# Fitting a minibinder to an arginine-rich helical surface

How does a small protein grip a surface that is both greasy and charged? The site on this bacterial DUF2203 domain-containing protein is mostly helical, with leucines and alanines lying among arginines. A binder has to cover the nonpolar patches while leaving the charged groups with water or a suitable partner.

The target sequence is: MPRIFTLDEATTLLPRLREIMREMQEKRPALDHLREELLEMARTASGNGRLHEEGLRRKRREARTLAARLNALLAEVNGLGCELKGLEEGLIDFPAEREGRTIYLCWKLGEERIAYWHELDTGFAGRQPL

The starting 73-residue minibinder is: DDDDDDAAAIVEALIDLLGEVKFDLFNIRQIKVYKEGLKELADEFNFSDDLRERAEEMIEELEEEIEEERRRR

Predicted starting complex, target first:
């Protein structure tokens, strides 16, 4: 079942969604940096690599911890019935019904309330006022 | 050689990390950087058949995500 929200139901979730989204936005840069560091380490792999084994194990452990937390937060968003459409932009869509068809209520982190909707295939750029 | 072995260990860690995290959490620019980086490393270093296959599988997953994101836009 994809959950179908009324405006009021979706609105009650915003306090928790704000908390989740802010934490995801705070933690994702650290994971991105670890991934970028790994890529750069591989590109410059030459000569004395022995010291990086301990550093590599530490980076892997940190990455696993961050990934697990971010995945758990995403799972909570999905478990509430919401769809994350862009973490950096802070975009959440809520499946809803409008005039007999399924649409998305559209909310962006930082907006005080849910004030927009869009068709399933148009995304944030096509959103219209409620 | 030693450079190949060092690069392989790091690439294994990168592939593991990319496989652990849901792609919903990445932006498209990052996905493209990781895909091109894996391709470059697979061309530059002599990896085992297993690692090369794992890298190719991850590259395919990243390509699928890029295509899916393009359809969303």
């Amino acid at each position: 079942m994809p959950r179908i929200f009324t405006l009021d139901e979706a609105t009650t979730l915003l306090p928790r969604l704000r908390e989740i989204m802010r934490e995801m936005q705070e933690k994702r840069p650290a994971l991105d940096h670890l991934r970028e560091e790994l890529l750069e380490m591989a590109r410059t792999a030459s000569g004395n690599g022995r010291l990086h084994e301990e550093g590599l194990r530490r980076k892997r452990r940190e990455a696993r911890t961050l990934a697990a937390r971010l995945n758990a937060l995403l799972a909570e968003v999905n478990g509430l019935g919401c769809e994350l459409k862009g973490l950096e932009e802070g975009l959440i869509d809520f499946p809803a019904e409008r005039e007999g068809r399924t649409i998305y209520l559209c909310w962006k982190l930082g907006e005080e309330r849910i004030a927009y909707w869009h068709e399933l295939d148009t995304g944030f750029a096509g959103r219209q006022p409620l | 050689d030693d450079d190949d072995d060092d690069a392989a260990a790091i690439v294994e860690a990168l592939i593991d990390l990319l496989g652990e995290v849901k792609f919903d959490l990445f932006n498209i620019r990052q996905i493209k950087v990781y895909k091109e980086g894996l391709k470059e490393l697979a061309d530059e270093f002599n990896f085992s058949d297993d690692l090369r296959e794992r890298a190719e599988e991850m590259i395919e997953e990243l390509e699928e995500e890029i295509e899916e994101e393009r359809r969303r836009r």

Every structure and binding outcome here is a computed prediction, with no affinity measurement behind it. Each round mutates the binder and compares it with the parent, the best design so far.

## Round 1

Q: What does E20D, in the binder's first helix, do?

A: Predicted affinity is about the same, so the parent stays. Both acids hydrogen-bond to target N71 through their backbone, which plausibly explains why a shorter side chain matters little.

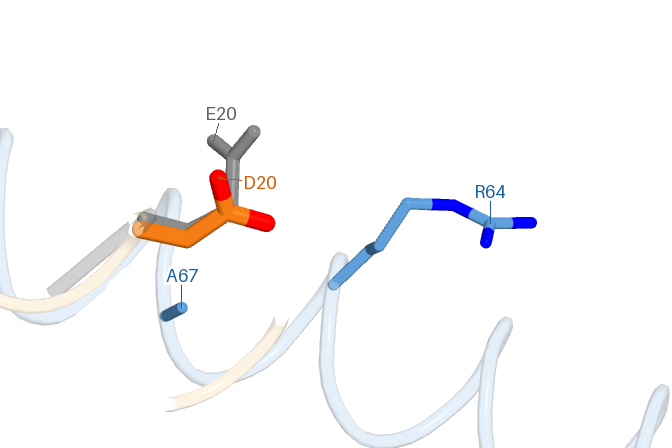
E20D near target R64 and A67, with the old side chain gray, the new one orange and target residues blue. Here and below, any dashes link polar atoms that lie close in one sampled model; the text counts only contacts that most of the models share.

## Round 2

Q: How does L18E/E20Q/Q30N fare?

A: It is expected to reduce affinity and is dropped. Binder E18 trades packing on target R35 for a salt bridge. Q20 keeps the backbone bond and leans on target R64, while N30 still hydrogen-bonds to target D32. Losing a nonpolar side chain at 18 or an acid at 20 may outweigh the new ion pair, but the effects cannot be separated.

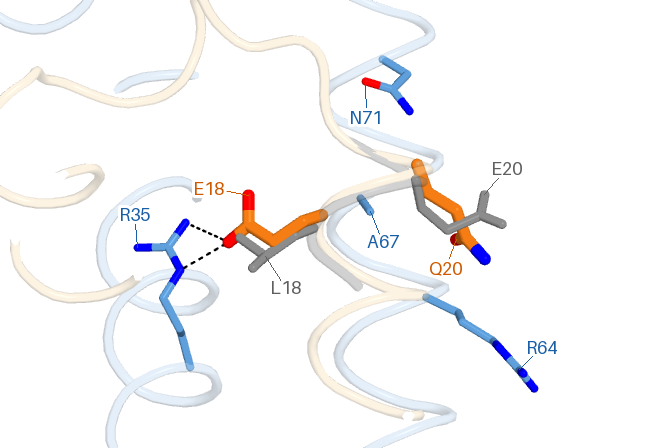
E20Q and L18E with target R35, R64, A67 and N71.

## Round 3

Q: What about D3A/V33R, in the N-terminal loop and second helix?

A: The pair is expected to enhance affinity and becomes the parent. V33 only grazed target L39, whereas the long, positive R33 forms a salt bridge with target E36. A3 still rests on target S46, and the hydrogen bond to the target's G47 backbone passes from binder D3 to D6. The salt bridge is a plausible contributor, though neither mutation is tested alone.

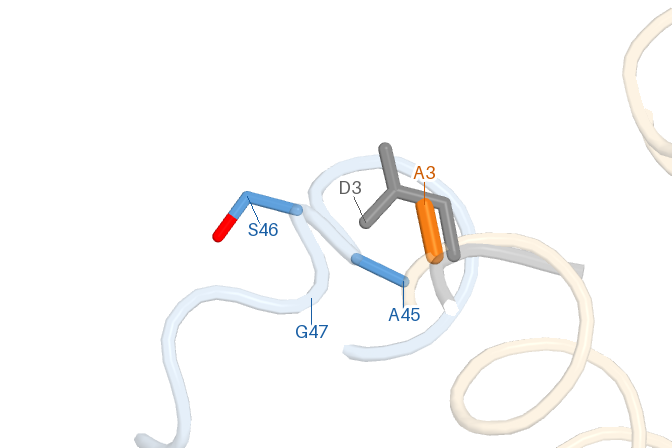
D3A beside target A45, S46 and G47.

## Round 4

Q: What happens with F26L, in the loop between the first two helices?

A: Expected affinity falls, and the parent is kept. Binder F26 lay against target R35, while leucine turns to target L31. A flat aromatic ring can cover an arginine in a way that a branched side chain cannot. Since this mutation stands alone, the ring's shape or size appears to matter.

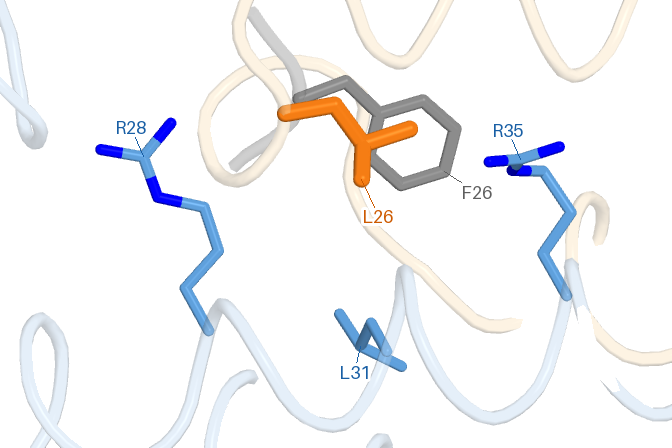
F26L among target R28, L31 and R35.

## Round 5

Q: Does E12D/L41R/F45Y change anything?

A: Expected affinity hardly moves, so none is adopted. Binder D12 turns a glancing contact with target R60 into a salt bridge, and Y45 hydrogen-bonds to the target's A45 backbone. R41 packs on target A42 and R43 as leucine did, but binder E40 loses its salt bridge to R43. Gains and losses may cancel.

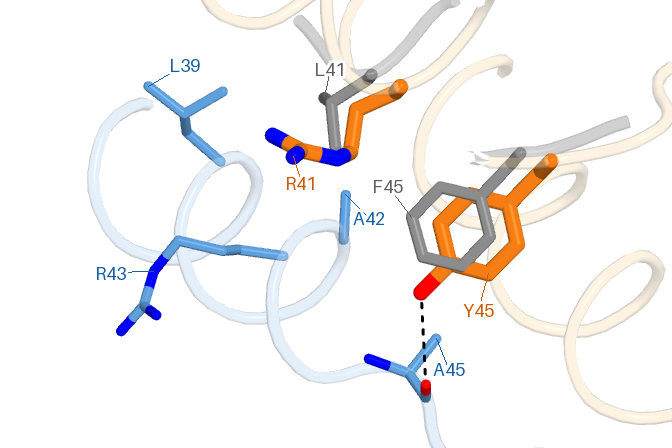
F45Y and L41R with target L39, A42, R43 and A45.

## Round 6

Q: What follows from R33K/G37W, both in the second helix?

A: These mutations are expected to reduce affinity and are discarded. Lysine keeps the charge at binder position 33 but loses the salt bridge to target E36. W37 packs on target L39, which glycine scarcely reached. The lost ion pair could be responsible, or the bulky ring could disturb how the helix sits.

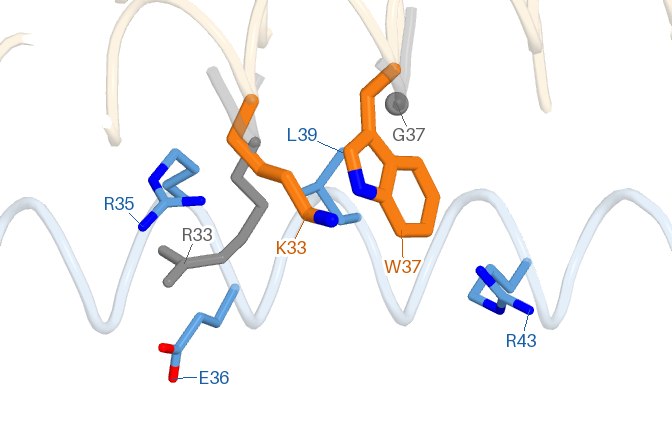
G37W and R33K near target R35, E36, L39 and R43.

## Round 7

Q: How does A3E/E20N compare with the parent?

A: Its predicted affinity is lower, so the parent stands. Binder E3 touches target S46 just as alanine did. In this parent, E20 packs on target R64 and forms a salt bridge with it; neutral N20 retains only the backbone bond to target N71. Removing negative charge from this basic region may be costly, although the acid at position 3 could share the blame.

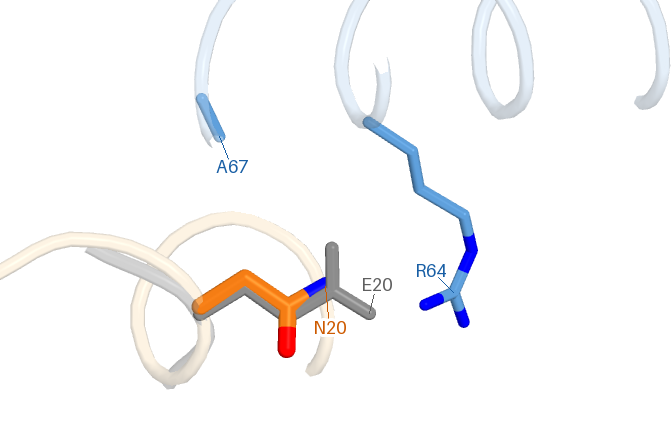
E20N beside target R64 and A67.

## Round 8

Q: What is the effect of L14V/L18Y in the first helix?

A: A reduction in affinity is expected, and both are set aside. Binder L14 spanned target R35 and L39, whereas the shorter valine packs only on target L38. Y18 makes fuller contact with R35 than leucine did. Valine's limited reach and weaker preference for helices are possible causes, but tyrosine's part is unknown.

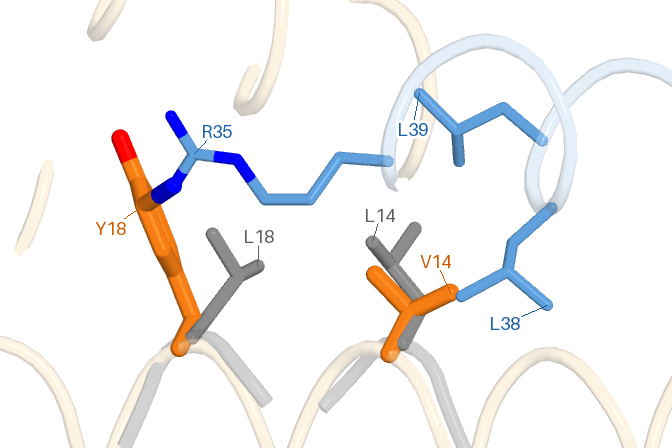
L14V and L18Y facing target R35, L38 and L39.

## Round 9

Q: What does E20D do in the current parent?

A: It is expected to leave affinity essentially unchanged and is not retained. Aspartate gives up packing on target R64 but keeps the salt bridge and the backbone bond to target N71. Either length of acid seems acceptable.

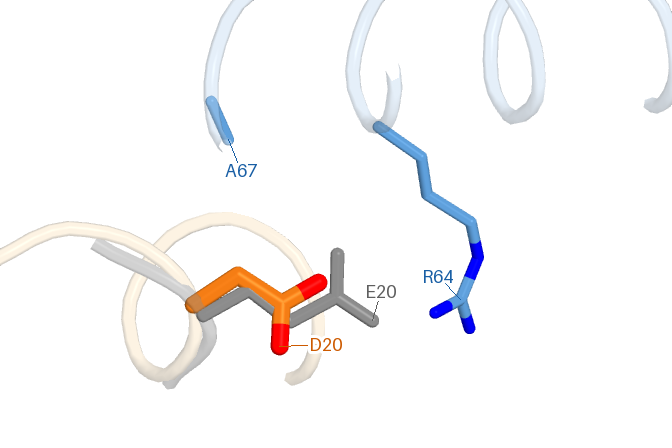
E20D next to target R64 and A67.

## Round 10

Q: Where does A7E/L17F/R29E lead?

A: It is expected to reduce affinity sharply, so the parent remains. Binder L17 sat on target A63 and R64; the larger F17 presses on target L31, R35, L38 and A63. E7 gains a hydrogen bond to the target's S46 backbone, while E29 loses arginine's faint contact with target E88. The ring may crowd the interface, or the added acids may be unfavorable. More contacts need not mean a better fit.

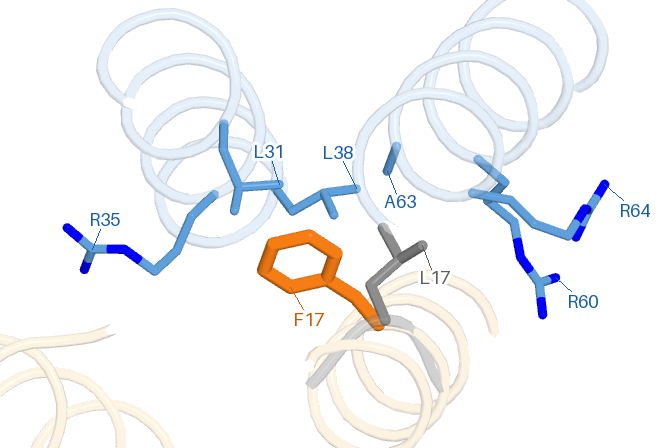
L17F surrounded by target L31, R35, L38, R60, A63 and R64.

## Round 11

Q: And L17Q/Q30R/G37L?

A: Predicted affinity drops steeply, and the set is rejected. Binder Q17 stays on target A63 and makes a backbone hydrogen bond with target R35. R30 forms salt bridges with target D32 and E36, and L37 packs on target L39. Putting a polar amide in a largely nonpolar spot may cost more than these contacts return. With round 10, this suggests that position 17 suits leucine, though neither round isolates it.

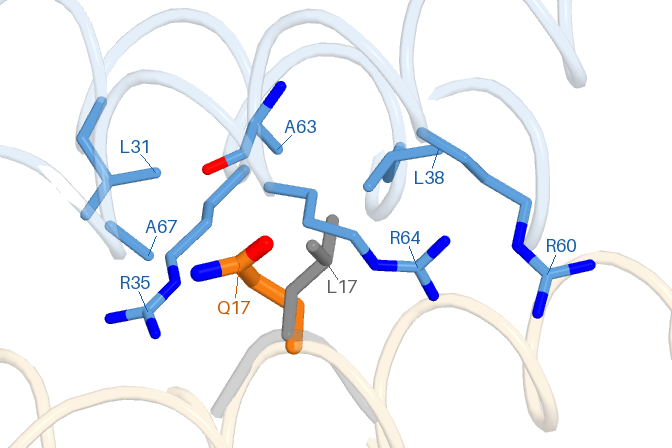
L17Q with target L31, R35, L38, A63 and neighboring residues.

## Round 12

Q: What comes of D6E/L14H/Y34F?

A: No real change in affinity is expected, and the parent carries on. Binder E6 reaches the backbone of target S46 as well as G47. H14 covers target R35 and L39 as leucine did, so reach may count for more than greasiness here. F34 loses tyrosine's hydrogen bond to R35 but still packs against it, hinting that the hydroxyl is dispensable.

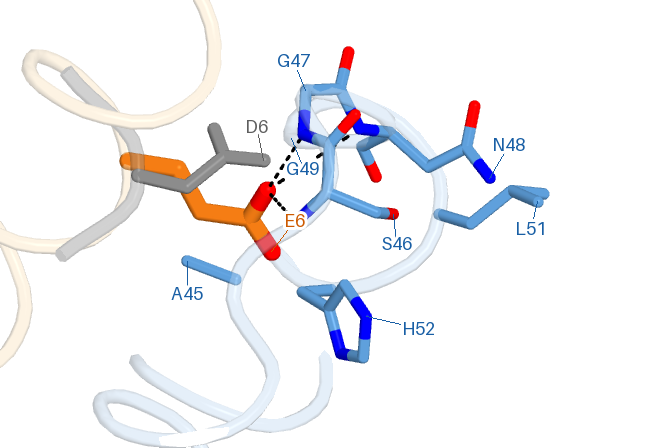
D6E along the target stretch from A45 to H52, including S46 and G47.

## Round 13

Q: What does D6E do by itself?

A: Predicted affinity stays level, so D6 remains. The longer acid shifts its packing from target L51 to A45 and preserves the hydrogen bond to the target's G47 backbone. Either carboxylate apparently serves this loop.

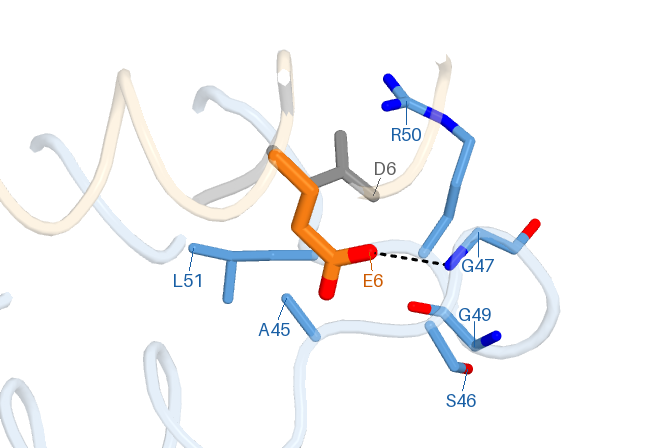
D6E near target A45, S46, G47 and L51.

## Round 14

Q: How does the binder respond to D16P/E20D/F45L?

A: The expected affinity is much like the parent's, and nothing is carried forward. Binder P16 loses the salt bridge to target R60, and D20 loses the one to target R64. L45 packs on target S46 in place of A45. Proline usually strains a helix, and the contacts do not explain why these losses cost so little.

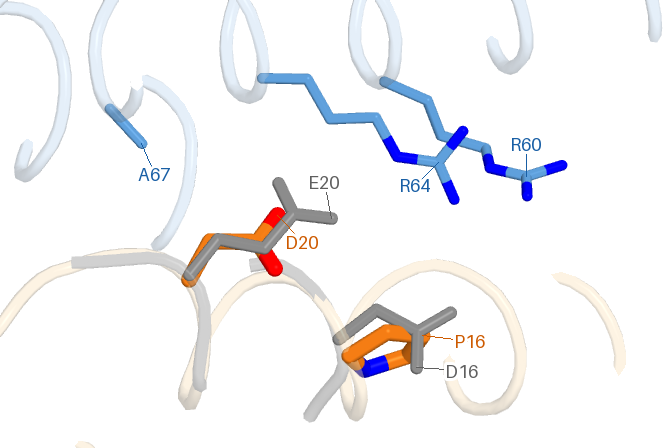
E20D and D16P opposite target R60, R64 and A67.

## Round 15

Q: What about Q30F, in the second helix?

A: It is expected to neither enhance nor reduce affinity appreciably, so Q30 stays. The ring replaces a hydrogen bond to target D32 with packing on target D32 and E36. That particular bond appears replaceable.

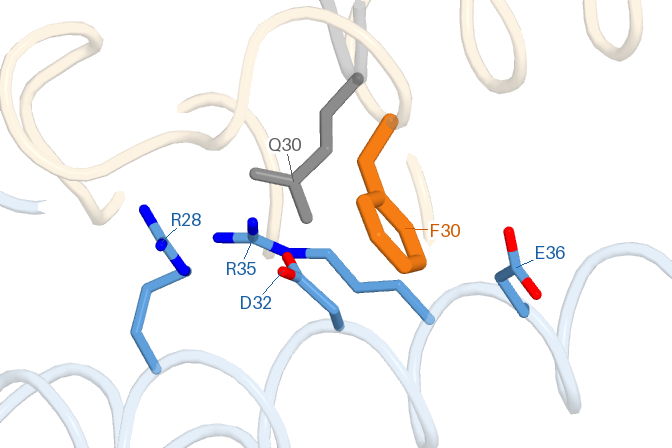
Q30F with target R28, D32, R35 and E36.

## Round 16

Q: What does D2P/E20D/Y34F bring?

A: Affinity is expected to be enhanced, and this design is the new parent. Binder P2 leaves target G47, D20 keeps only its backbone bond to target N71, and F34 packs on target R35 without a hydrogen bond. Elsewhere, binder A13, L17 and K22 gain packing on target L38, L31 and N71, respectively. The binder may be settling more snugly, but no single mutation can take the credit.

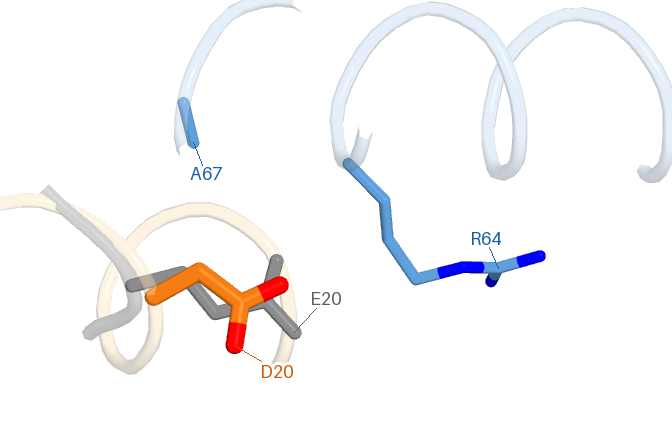
E20D alongside target R64 and A67.

## Round 17

Q: What happens with D20K/E40P?

A: A large reduction in affinity is expected, so both are dropped. Binder K20 keeps the backbone bond to target N71 but lays a positive side chain against target R64. P40 loses the salt bridge to target R43 and may distort the second helix. That bridge vanished in round 5 with no net predicted cost, making charge repulsion or proline strain the likelier explanation.

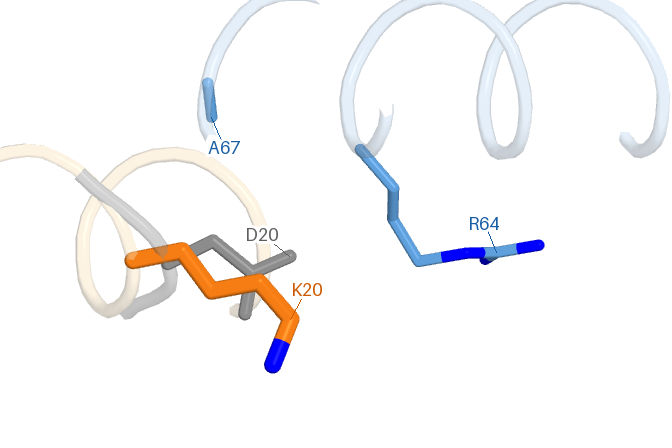
D20K near target R64 and A67.

## Round 18

Q: How does A3I, near the N-terminus, turn out?

A: It is expected to enhance affinity and joins the parent. Binder A3 only brushed target A45, and isoleucine makes no lasting contact with the target. Binder L14 even loses packing on target L38 and L39. The gain belongs to this mutation, yet the contacts do not account for it.

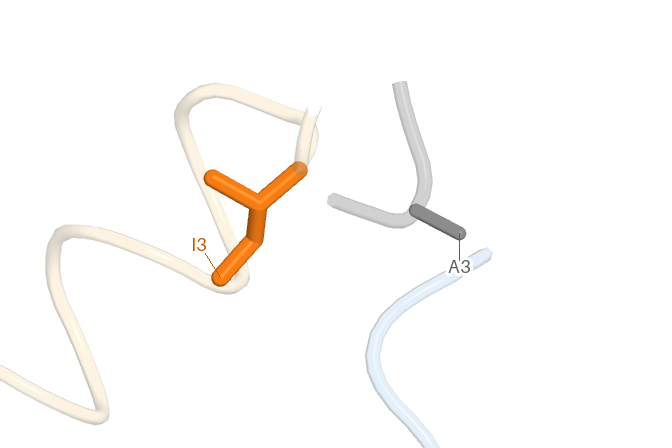
A3I, with the old binder laid onto the new pose and no target residue close enough to draw.

## Round 19

Q: What is the result of V21I/F26L in the loop after the first helix?

A: The pair is expected to reduce affinity greatly and is not kept. Binder I21 stays on target A67 but trades target L31 for L70. L26 again turns to L31, abandoning phenylalanine's contact, now with target R28. Binder K22 and D24 also lose packing on target N71 and L74. F26L was already unfavorable alone, and the extra bulk at 21 may further unsettle the loop.

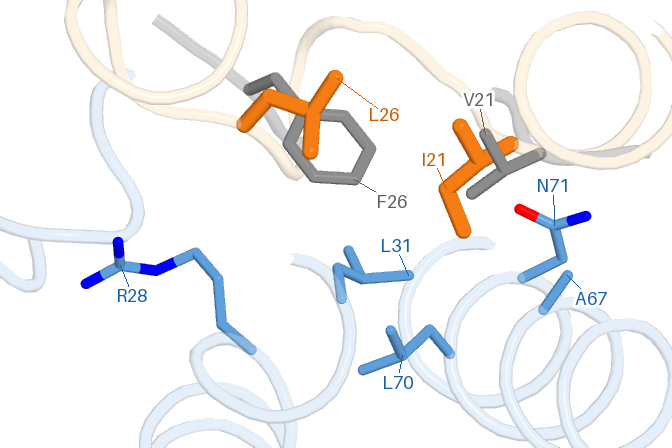
V21I and F26L among target R28, L31, A67, L70 and N71.

## What this target wants

The best design comes from round 18 and carries D2P/D3I/E20D/V33R/Y34F relative to the start. Its interface is modelled with confidence, and its predicted affinity is far higher.

Its sequence is: DPIDDDAAAIVEALIDLLGDVKFDLFNIRQIKRFKEGLKELADEFNFSDDLRERAEEMIEELEEEIEEERRRR

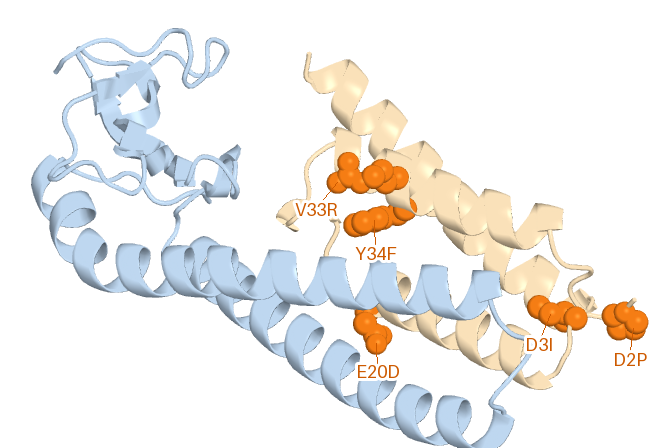
The final complex, with the target pale blue, the binder pale orange and side chains that differ from the start as orange spheres.

The predictions favor a nonpolar face on the first helix. Binder I10, A13, L14 and L17 together cover target L31, R35, L38, M41, A42 and A63. In the following loop, binder V21 and L25 pack on target L31, A67, L70 and L74, while the backbones of D20, K22 and L25 hydrogen-bond to target N71 and R28. Several of these positions are never mutated, so their roles rest on the modelled structure.

Aromatic rings suit the target's arginines, with binder F26 on R28 and F34 on R35. An acid of either length is favored at binder position 20, and a nonpolar residue at 3, for reasons the contacts leave unclear. Binder D16 and E40 pair with target R60 and R43, though each salt bridge can be lost without a net predicted penalty. Binder R33 ends up near the like-charged target R35, so its earlier bridge to E36 is no fixed requirement.

The clearest thing to avoid is leucine in place of binder F26. With less certainty, because the mutations come in groups, the predictions also disfavor an aromatic or polar residue at 17, an amide or positive side chain at 20, bulk at 37 and proline at 40. An added salt bridge or packing contact is no guarantee of higher predicted affinity.